# Substitutions at the interface between a nanobody and a plant dTMP kinase

The starting design is a 124-residue nanobody that lays its CDR3 along a strand of its target, dTMP kinase from Pentapetalae, while CDR2 and part of the framework rest against a neighbouring helix. All structures and outcomes here are computed predictions, not laboratory measurements.

Target sequence: MISSYLANQSNLDDRAIHLLFSAIRWEKRSLMESKLRSGTTLIVDRYSFSGVAFSSAKGLDMKWCKAPEAGLLAPDVVIYLDISRAAERGGYGGERYEKLEFQKKVAQSYTTLQDSTWKIVDATLPIEIVEEQLRRIVVECVMTCHKGKPFAHLWQN

Starting design: QVQLVESGGGLVQAGDSLRLACAASGITFGIIAMGWFRQAPGKEREYIARINLSNGGTYYADSVKGRYTISRDNAKNTAYLQMNSLKPEDTANYYCAALRAYYEDGMIALNLYWGQGTQVTVSS

Co-folded model of the target and the binder:
């Protein structure tokens, strides 16, 4: 419901958009907890880190961006697909400078958010190499994961 | 459900070879990796080998590297563990595992399935 509403509201204020995506993540929390407690591993595409990084790159204060995410489930591993070298070879076109500056701000925000749970993958490598690295990380995480580990939560003070 | 049945365990002498098999049945689509663990008496379970379904990529623990070879017959949904130059410290209950991936509720879910184990005993 919320994600359908967002798809139809292209002129919302950046703060409103950020908070609505945070609400979507909170809506899914109990389902994710249930699956995790049953022994299922979950791969989640674009989580709190993307929301904070993109909103921060738009000029919103990062501390403010993180606040509504505080208390959501923290992942055991974050896989960061680094395209920084692709951005250096980035395209030609009318708005190239604006896109490049935004991409740099997003990358800088991700660097600020990184911690010891992050695995950095050079996404400019051939797709077969990137796929193997991702597979290795995921399979290894599942094969070595300790059952009964307490849930961790994002950015609580 | 994925069901896994191990076979090929037994009693052998140090220096011998042994080949384990693990046959998968039930819902076998979406299995992306199969592997082997072992548990010696009084010890924690050890992750020893794995093979990726898509490209045949392998992993081996240092304790078995160079002596064990994992392989798979995709047509039979069966993984094999060839164990050479066996030592008394290789004595353990050997468990097969299969990792199945599937899409559900907008997420990729993964579950690890286990066999009941097969005993390998290496006498000196």

Residues are numbered sequentially along each chain, without an antibody numbering scheme. In CDR3, I108 and L110 form backbone hydrogen bonds with target I43 and T41, respectively. Nearby, binder M107 lies against target M32, L42 and V44, and binder E104 forms a salt bridge with target K35. The target helix running from E132 to T144 meets CDR2 at one end and binder F37, Y47, L99 and L112 towards the other.

Each design alters the parent sequence, meaning the best nanobody so far, and is compared with it.

## S to V at position 54 and L to K at position 110

The V54/K110 design is predicted to bind far less tightly than the parent sequence. Originally, S54 hydrogen-bonds to target R135, and L110 rests on target T41 and I43. The altered nanobody cannot be placed reliably, so its contacts are unknown. Valine lacks the serine hydroxyl and lysine brings charge to a largely nonpolar site, so either could be responsible. Neither is kept.

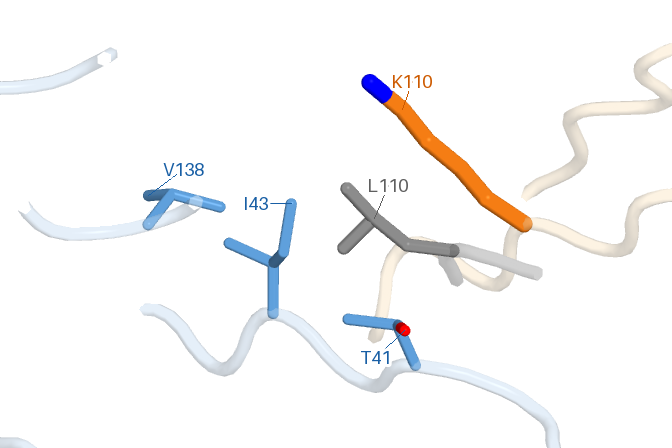
L to K at position 110 is shown with the old side chain in gray, the new one in orange, and target T41, I43 and V138 in blue. Each close-up shows one of several predicted models, with close polar atoms joined by dashes; the text follows the consensus of the predictions, so the two can differ.

## G to N at position 30 and L to I at position 99

For the N30/I99 design, modelled binding is stronger than that of the parent sequence. Position 30, in CDR1, makes no stable target contact in either form. I99 retains the leucine's contacts with target V139 and V142 and adds M143, while binder L110 gains target V142. A better fit of isoleucine against this hydrophobic helix face is plausible, although the substitutions are not tested separately. Both enter the parent sequence.

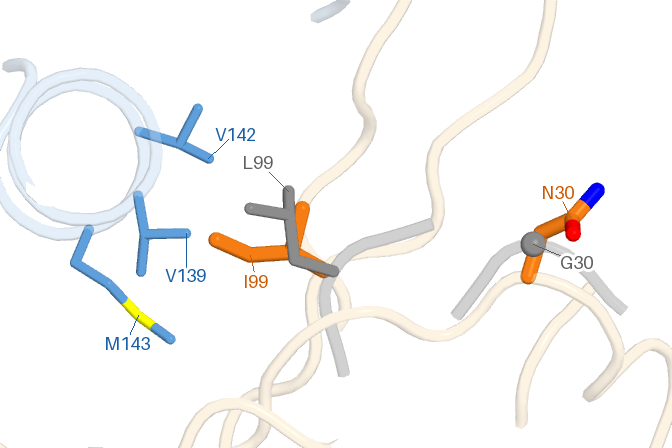
L to I at position 99 and G to N at position 30 appear with target V139, V142 and M143.

## A to V at position 33

The predicted consequence of V33 is essentially preserved binding. Alanine and valine both touch target V139, and binder L110 loses contact with target V138. The added methyl groups find no new partner, and the parent sequence keeps its alanine.

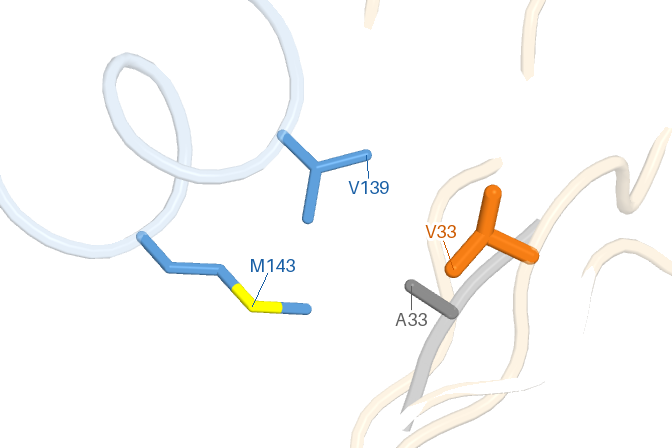
A to V at position 33 is shown beside target V139 and M143.

## E to D at position 104 and N to G at position 111

Computed binding strength for the D104/G111 design is lower than for the parent sequence. The shorter D104 still forms the salt bridge with target K35, but G111 gives up the asparagine's hydrogen bond to target T40, and binder L110 leaves target V138. The missing bond, or glycine's greater flexibility, may account for the decline. The pair is discarded.

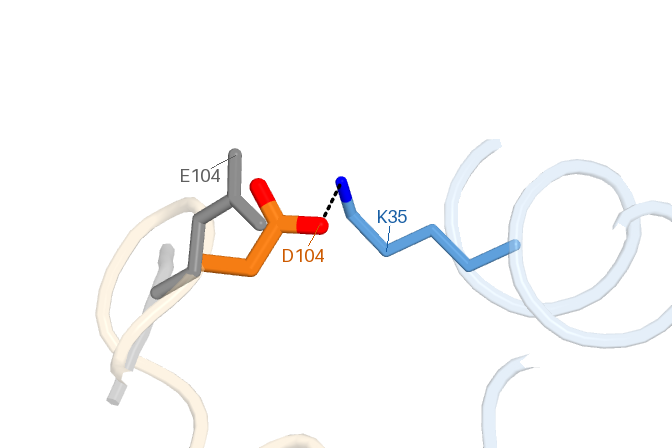
E to D at position 104 is shown with target K35.

## G to R at position 35 and I to L at position 108

The R35/L108 combination is predicted to be strongly unfavorable and is dropped. L108 preserves the backbone bond and packing with target I43. Binder G35 only grazes target M143, and arginine finds no lasting contact in its place. The nanobody shifts: its Y102 gains a hydrogen bond to target K35, but its Y47 loses target M143, and its R50 and I99 lose target V139. A long, charged side chain may be hard to accommodate where glycine sits, though leucine could also contribute.

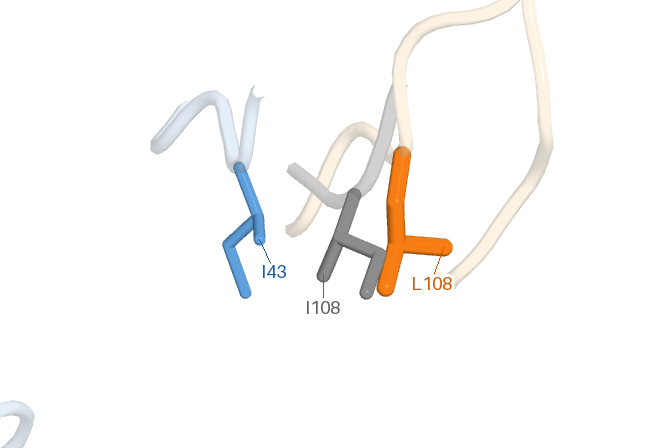
I to L at position 108 appears alongside target I43.

## I to L at position 32 and M to I at position 107

The L32/I107 design is expected to bind less tightly than the parent sequence, which is retained. Binder I32 has only a marginal contact with target V139, and L32 has no consistent one. M107 reaches target M32 and L42, whereas I107 reaches only L42; binder L110 also loses target V138. Isoleucine is shorter than methionine and branches near the backbone, so it may fill this site less well despite being hydrophobic.

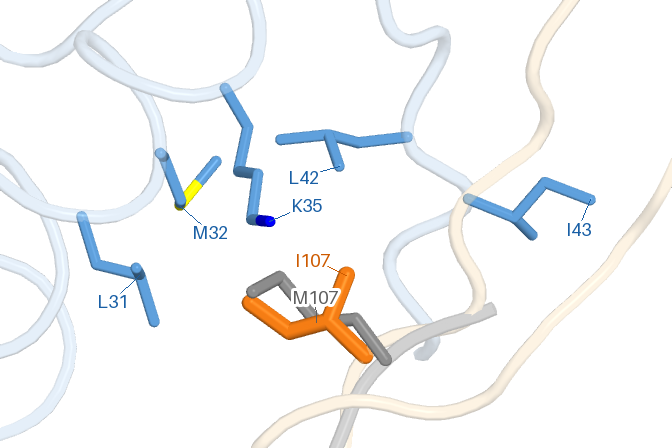
M to I at position 107 is shown among target L31, M32, K35, L42 and I43.

## Y to P at position 59 and L to I at position 112

With P59 and I112, modelled binding is about on par with that of the parent sequence. Position 59 stays peripheral, brushing target E132 instead of R136 and E140. I112 keeps target V142 but loses M143. Elsewhere, binder I99 loses target V139 and M143, and binder L110 loses target V138, while binder Y102 gains a hydrogen bond to target K35. The contacts do not clearly explain why these losses are tolerated. Neither substitution is adopted.

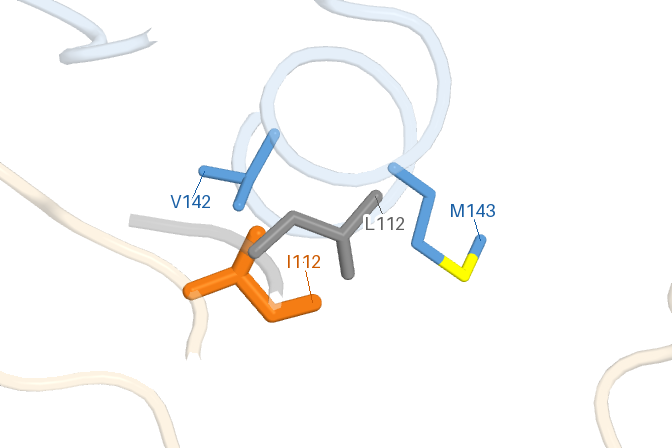
L to I at position 112 is drawn with target V142 and M143.

## I to T at position 108 and L to I at position 110

Predicted binding strength for the T108/I110 design falls below that of the parent sequence, so the pair is set aside. The backbone bonds to target I43 and T41 survive, as does most of the packing, although I110 no longer reaches target V138. Threonine also offers target I43 less nonpolar surface. This suggests that the side chains matter even when the strand pairing is intact.

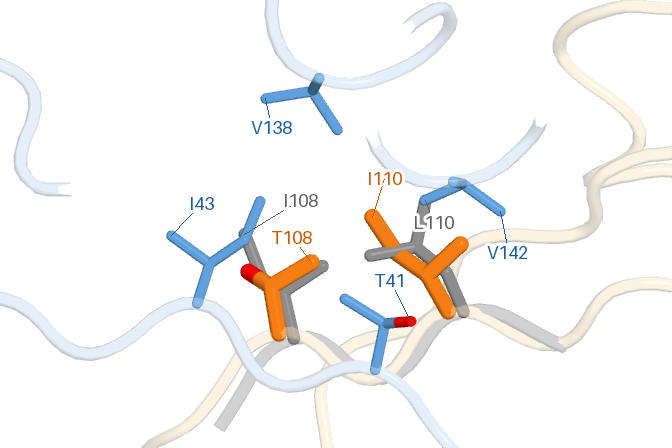
L to I at position 110 and I to T at position 108 appear with target T41, I43, V138 and V142.

## I to P at position 108 and A to R at position 109

The computed consequence of P108 with R109 is greatly weakened binding. In the parent sequence, I108 pairs with target I43, and A109 lightly touches target T40, T41 and L42. No dependable arrangement emerges for the new complex. Proline lacks an amide hydrogen and restricts the backbone, so it probably disrupts the pairing, while arginine may crowd the strand. Both are discarded.

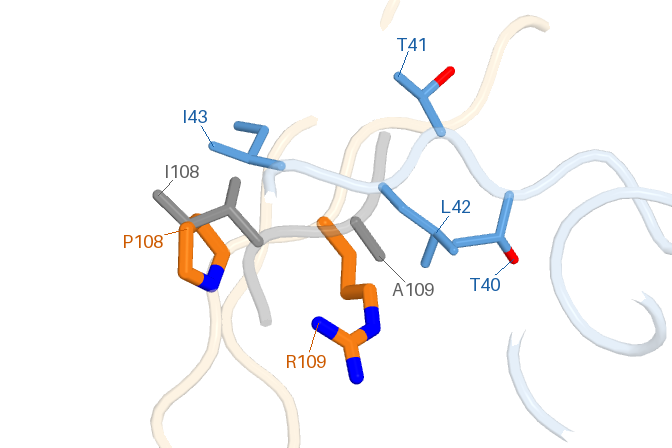
A to R at position 109 and I to P at position 108 are shown with target T40, T41, L42 and I43.

## G to D at position 35 and Y to G at position 102

The D35/G102 combination is modelled as highly unfavorable and is not kept. Binder G35 and Y102 make only glancing contact with target M143 and T40, respectively, yet replacing them leaves the nanobody's placement uncertain. Those contacts explain little. A partly buried charge at position 35 or a looser CDR3 are possible causes.

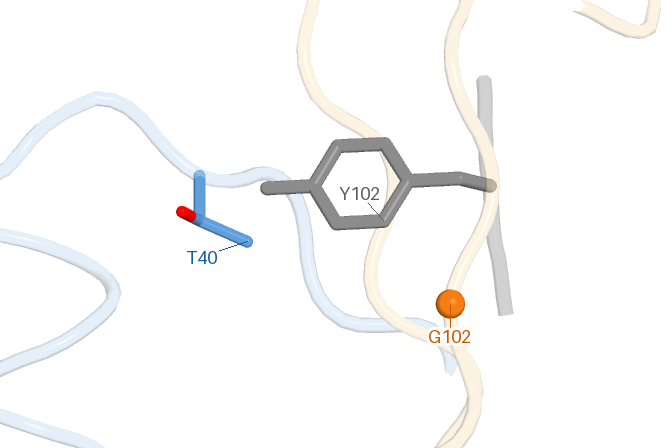
Y to G at position 102 is shown near target T40.

## E to D at position 104 and N to D at position 111

The D104/D111 design is expected to bind about as well as the parent sequence, which stays unchanged. D104 maintains the salt bridge with target K35, and D111 keeps the hydrogen bond to target T40 while also packing against it. Binder M107 and L110 lose target L42 and V138, respectively. This design differs from the D104/G111 design only at position 111, so aspartate suits that position better than glycine, probably because it still engages T40.

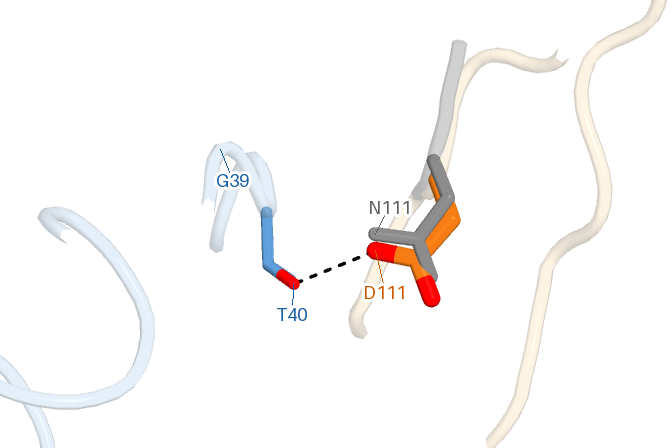
N to D at position 111 appears beside target G39 and T40.

## G to Y at position 35 and S to W at position 54

Modelled binding strength for the Y35/W54 design is lower than for the parent sequence. Unlike glycine, Y35 packs against target M143 and hydrogen-bonds to the backbone of V139. W54 exchanges serine's bond to target R135 for one to E132 and spreads over E132, R135, R136 and V139. Binder I32 also gains target V139. However, binder I99 loses target V139 and M143, and binder L110 loses target V142. The new rings may make their contacts at the expense of CDR3 packing, and neither is retained.

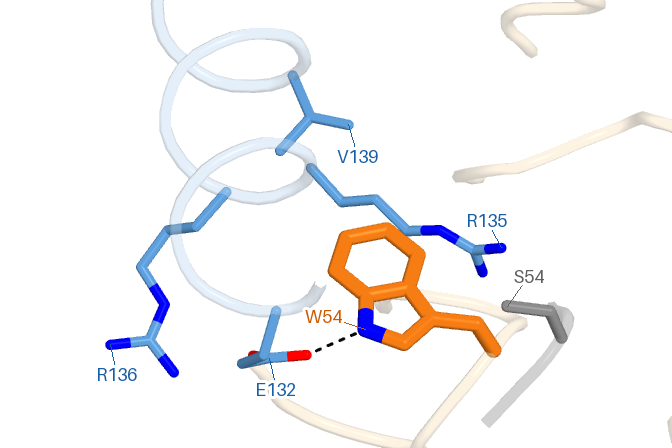
S to W at position 54 is drawn with target E132, R135, R136 and V139.

## I to M at position 99 and D to W at position 105

For the M99/W105 design, predicted binding is weaker than that of the parent sequence. M99 holds none of isoleucine's contacts with target V139, V142 and M143. W105 still touches target L31 and adds a backbone hydrogen bond to K28, but forfeits the aspartate's salt bridge with K35. Binder Y47 gains target V139, while binder R50 leaves it and approaches the like-charged target R135. Binder M107 and L110 lose target L42 and V138. Poorer packing and electrostatics may both contribute, and the pair is dropped.

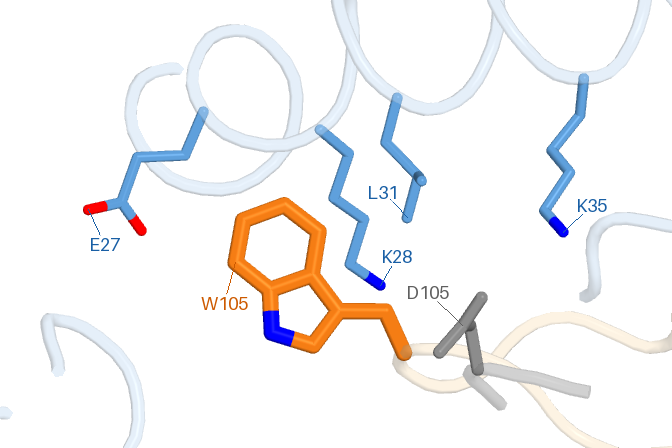
D to W at position 105 is shown with target E27, K28, L31 and K35.

## Y to F at position 59 and M to W at position 107

The predicted consequence of F59 with W107 is strengthened binding. Position 59 loses its hydroxyl and remains at the margin, near target E140. Where methionine touches target M32 and L42, W107 also reaches K28, L31, K35 and V44. The broad indole ring appears to fill the space between helix and strand, where even the lysines offer nonpolar stems. This is the likelier source of the gain, although F59 may contribute. Both join the parent sequence.

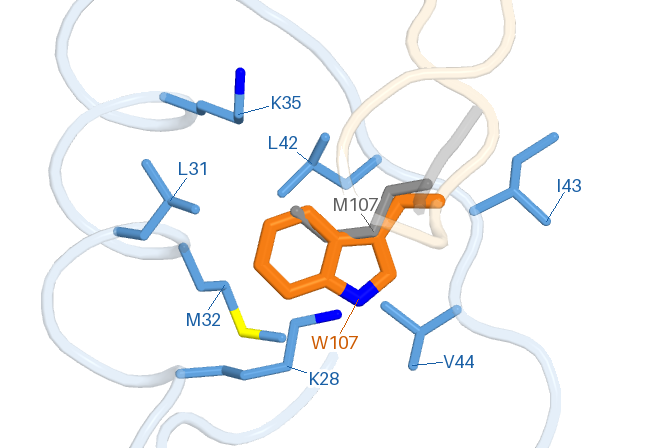
M to W at position 107 appears among target K28, L31, M32, K35, L42, I43 and V44.

## N to Y at position 52

Computed binding strength for the Y52 design is higher than for the parent sequence. In CDR2, N52 rests against target R135, while tyrosine covers both R135 and V139. Binder N55 loses its hydrogen bond to target E132, a cost that the ring's added nonpolar contact apparently outweighs. The gain belongs to this substitution alone, and it is carried forward.

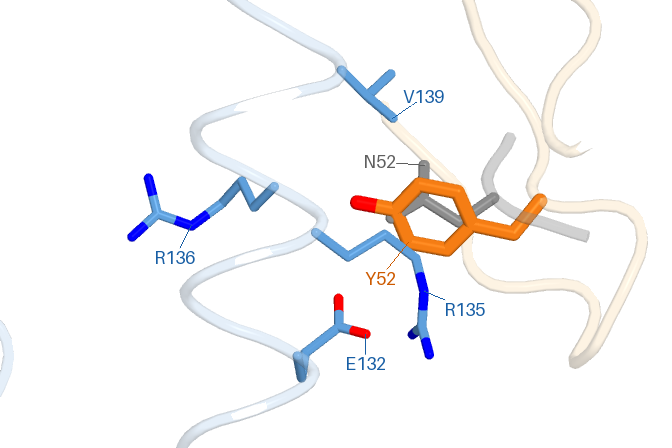
N to Y at position 52 is shown with target E132, R135, R136 and V139.

## The final design and the target's preferences

The best design overall combines G to N at position 30, N to Y at position 52, Y to F at position 59, L to I at position 99 and M to W at position 107. It is predicted to bind far better than the starting design, and its interface is modelled with confidence.

Final design: QVQLVESGGGLVQAGDSLRLACAASGITFNIIAMGWFRQAPGKEREYIARIYLSNGGTFYADSVKGRYTISRDNAKNTAYLQMNSLKPEDTANYYCAAIRAYYEDGWIALNLYWGQGTQVTVSS

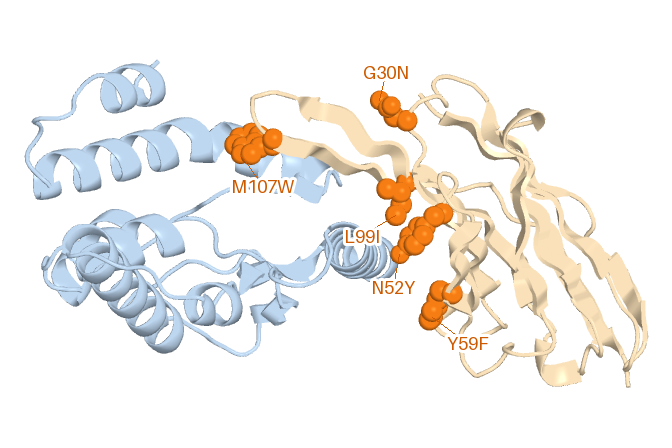
The final complex shows the target in pale blue and the binder in pale orange, with side chains that differ from the start as orange spheres.

The predictions favor a CDR3 that pairs with target T41 and I43 through hydrophobic I108 and L110, with a large aromatic residue at position 107 beside them. Polar groups flank this core: acidic residues at binder positions 104 and 105 meet target K35, and asparagine or aspartate at position 111 bonds to target T40. The target's V139, V142 and M143 suit nonpolar cover from binder I99, F37, Y47 and Y52, while binder R50 forms a salt bridge with target E140. Position 33 accepts alanine or valine.

What to avoid is less certain, since the evidence comes from paired substitutions. The predictions disfavor designs with proline or added positive charge in binder positions 108 to 110, glycine at position 111, or bulky or charged residues at position 35. They favor larger side chains where these extend the interface while leaving the existing CDR3 packing in place.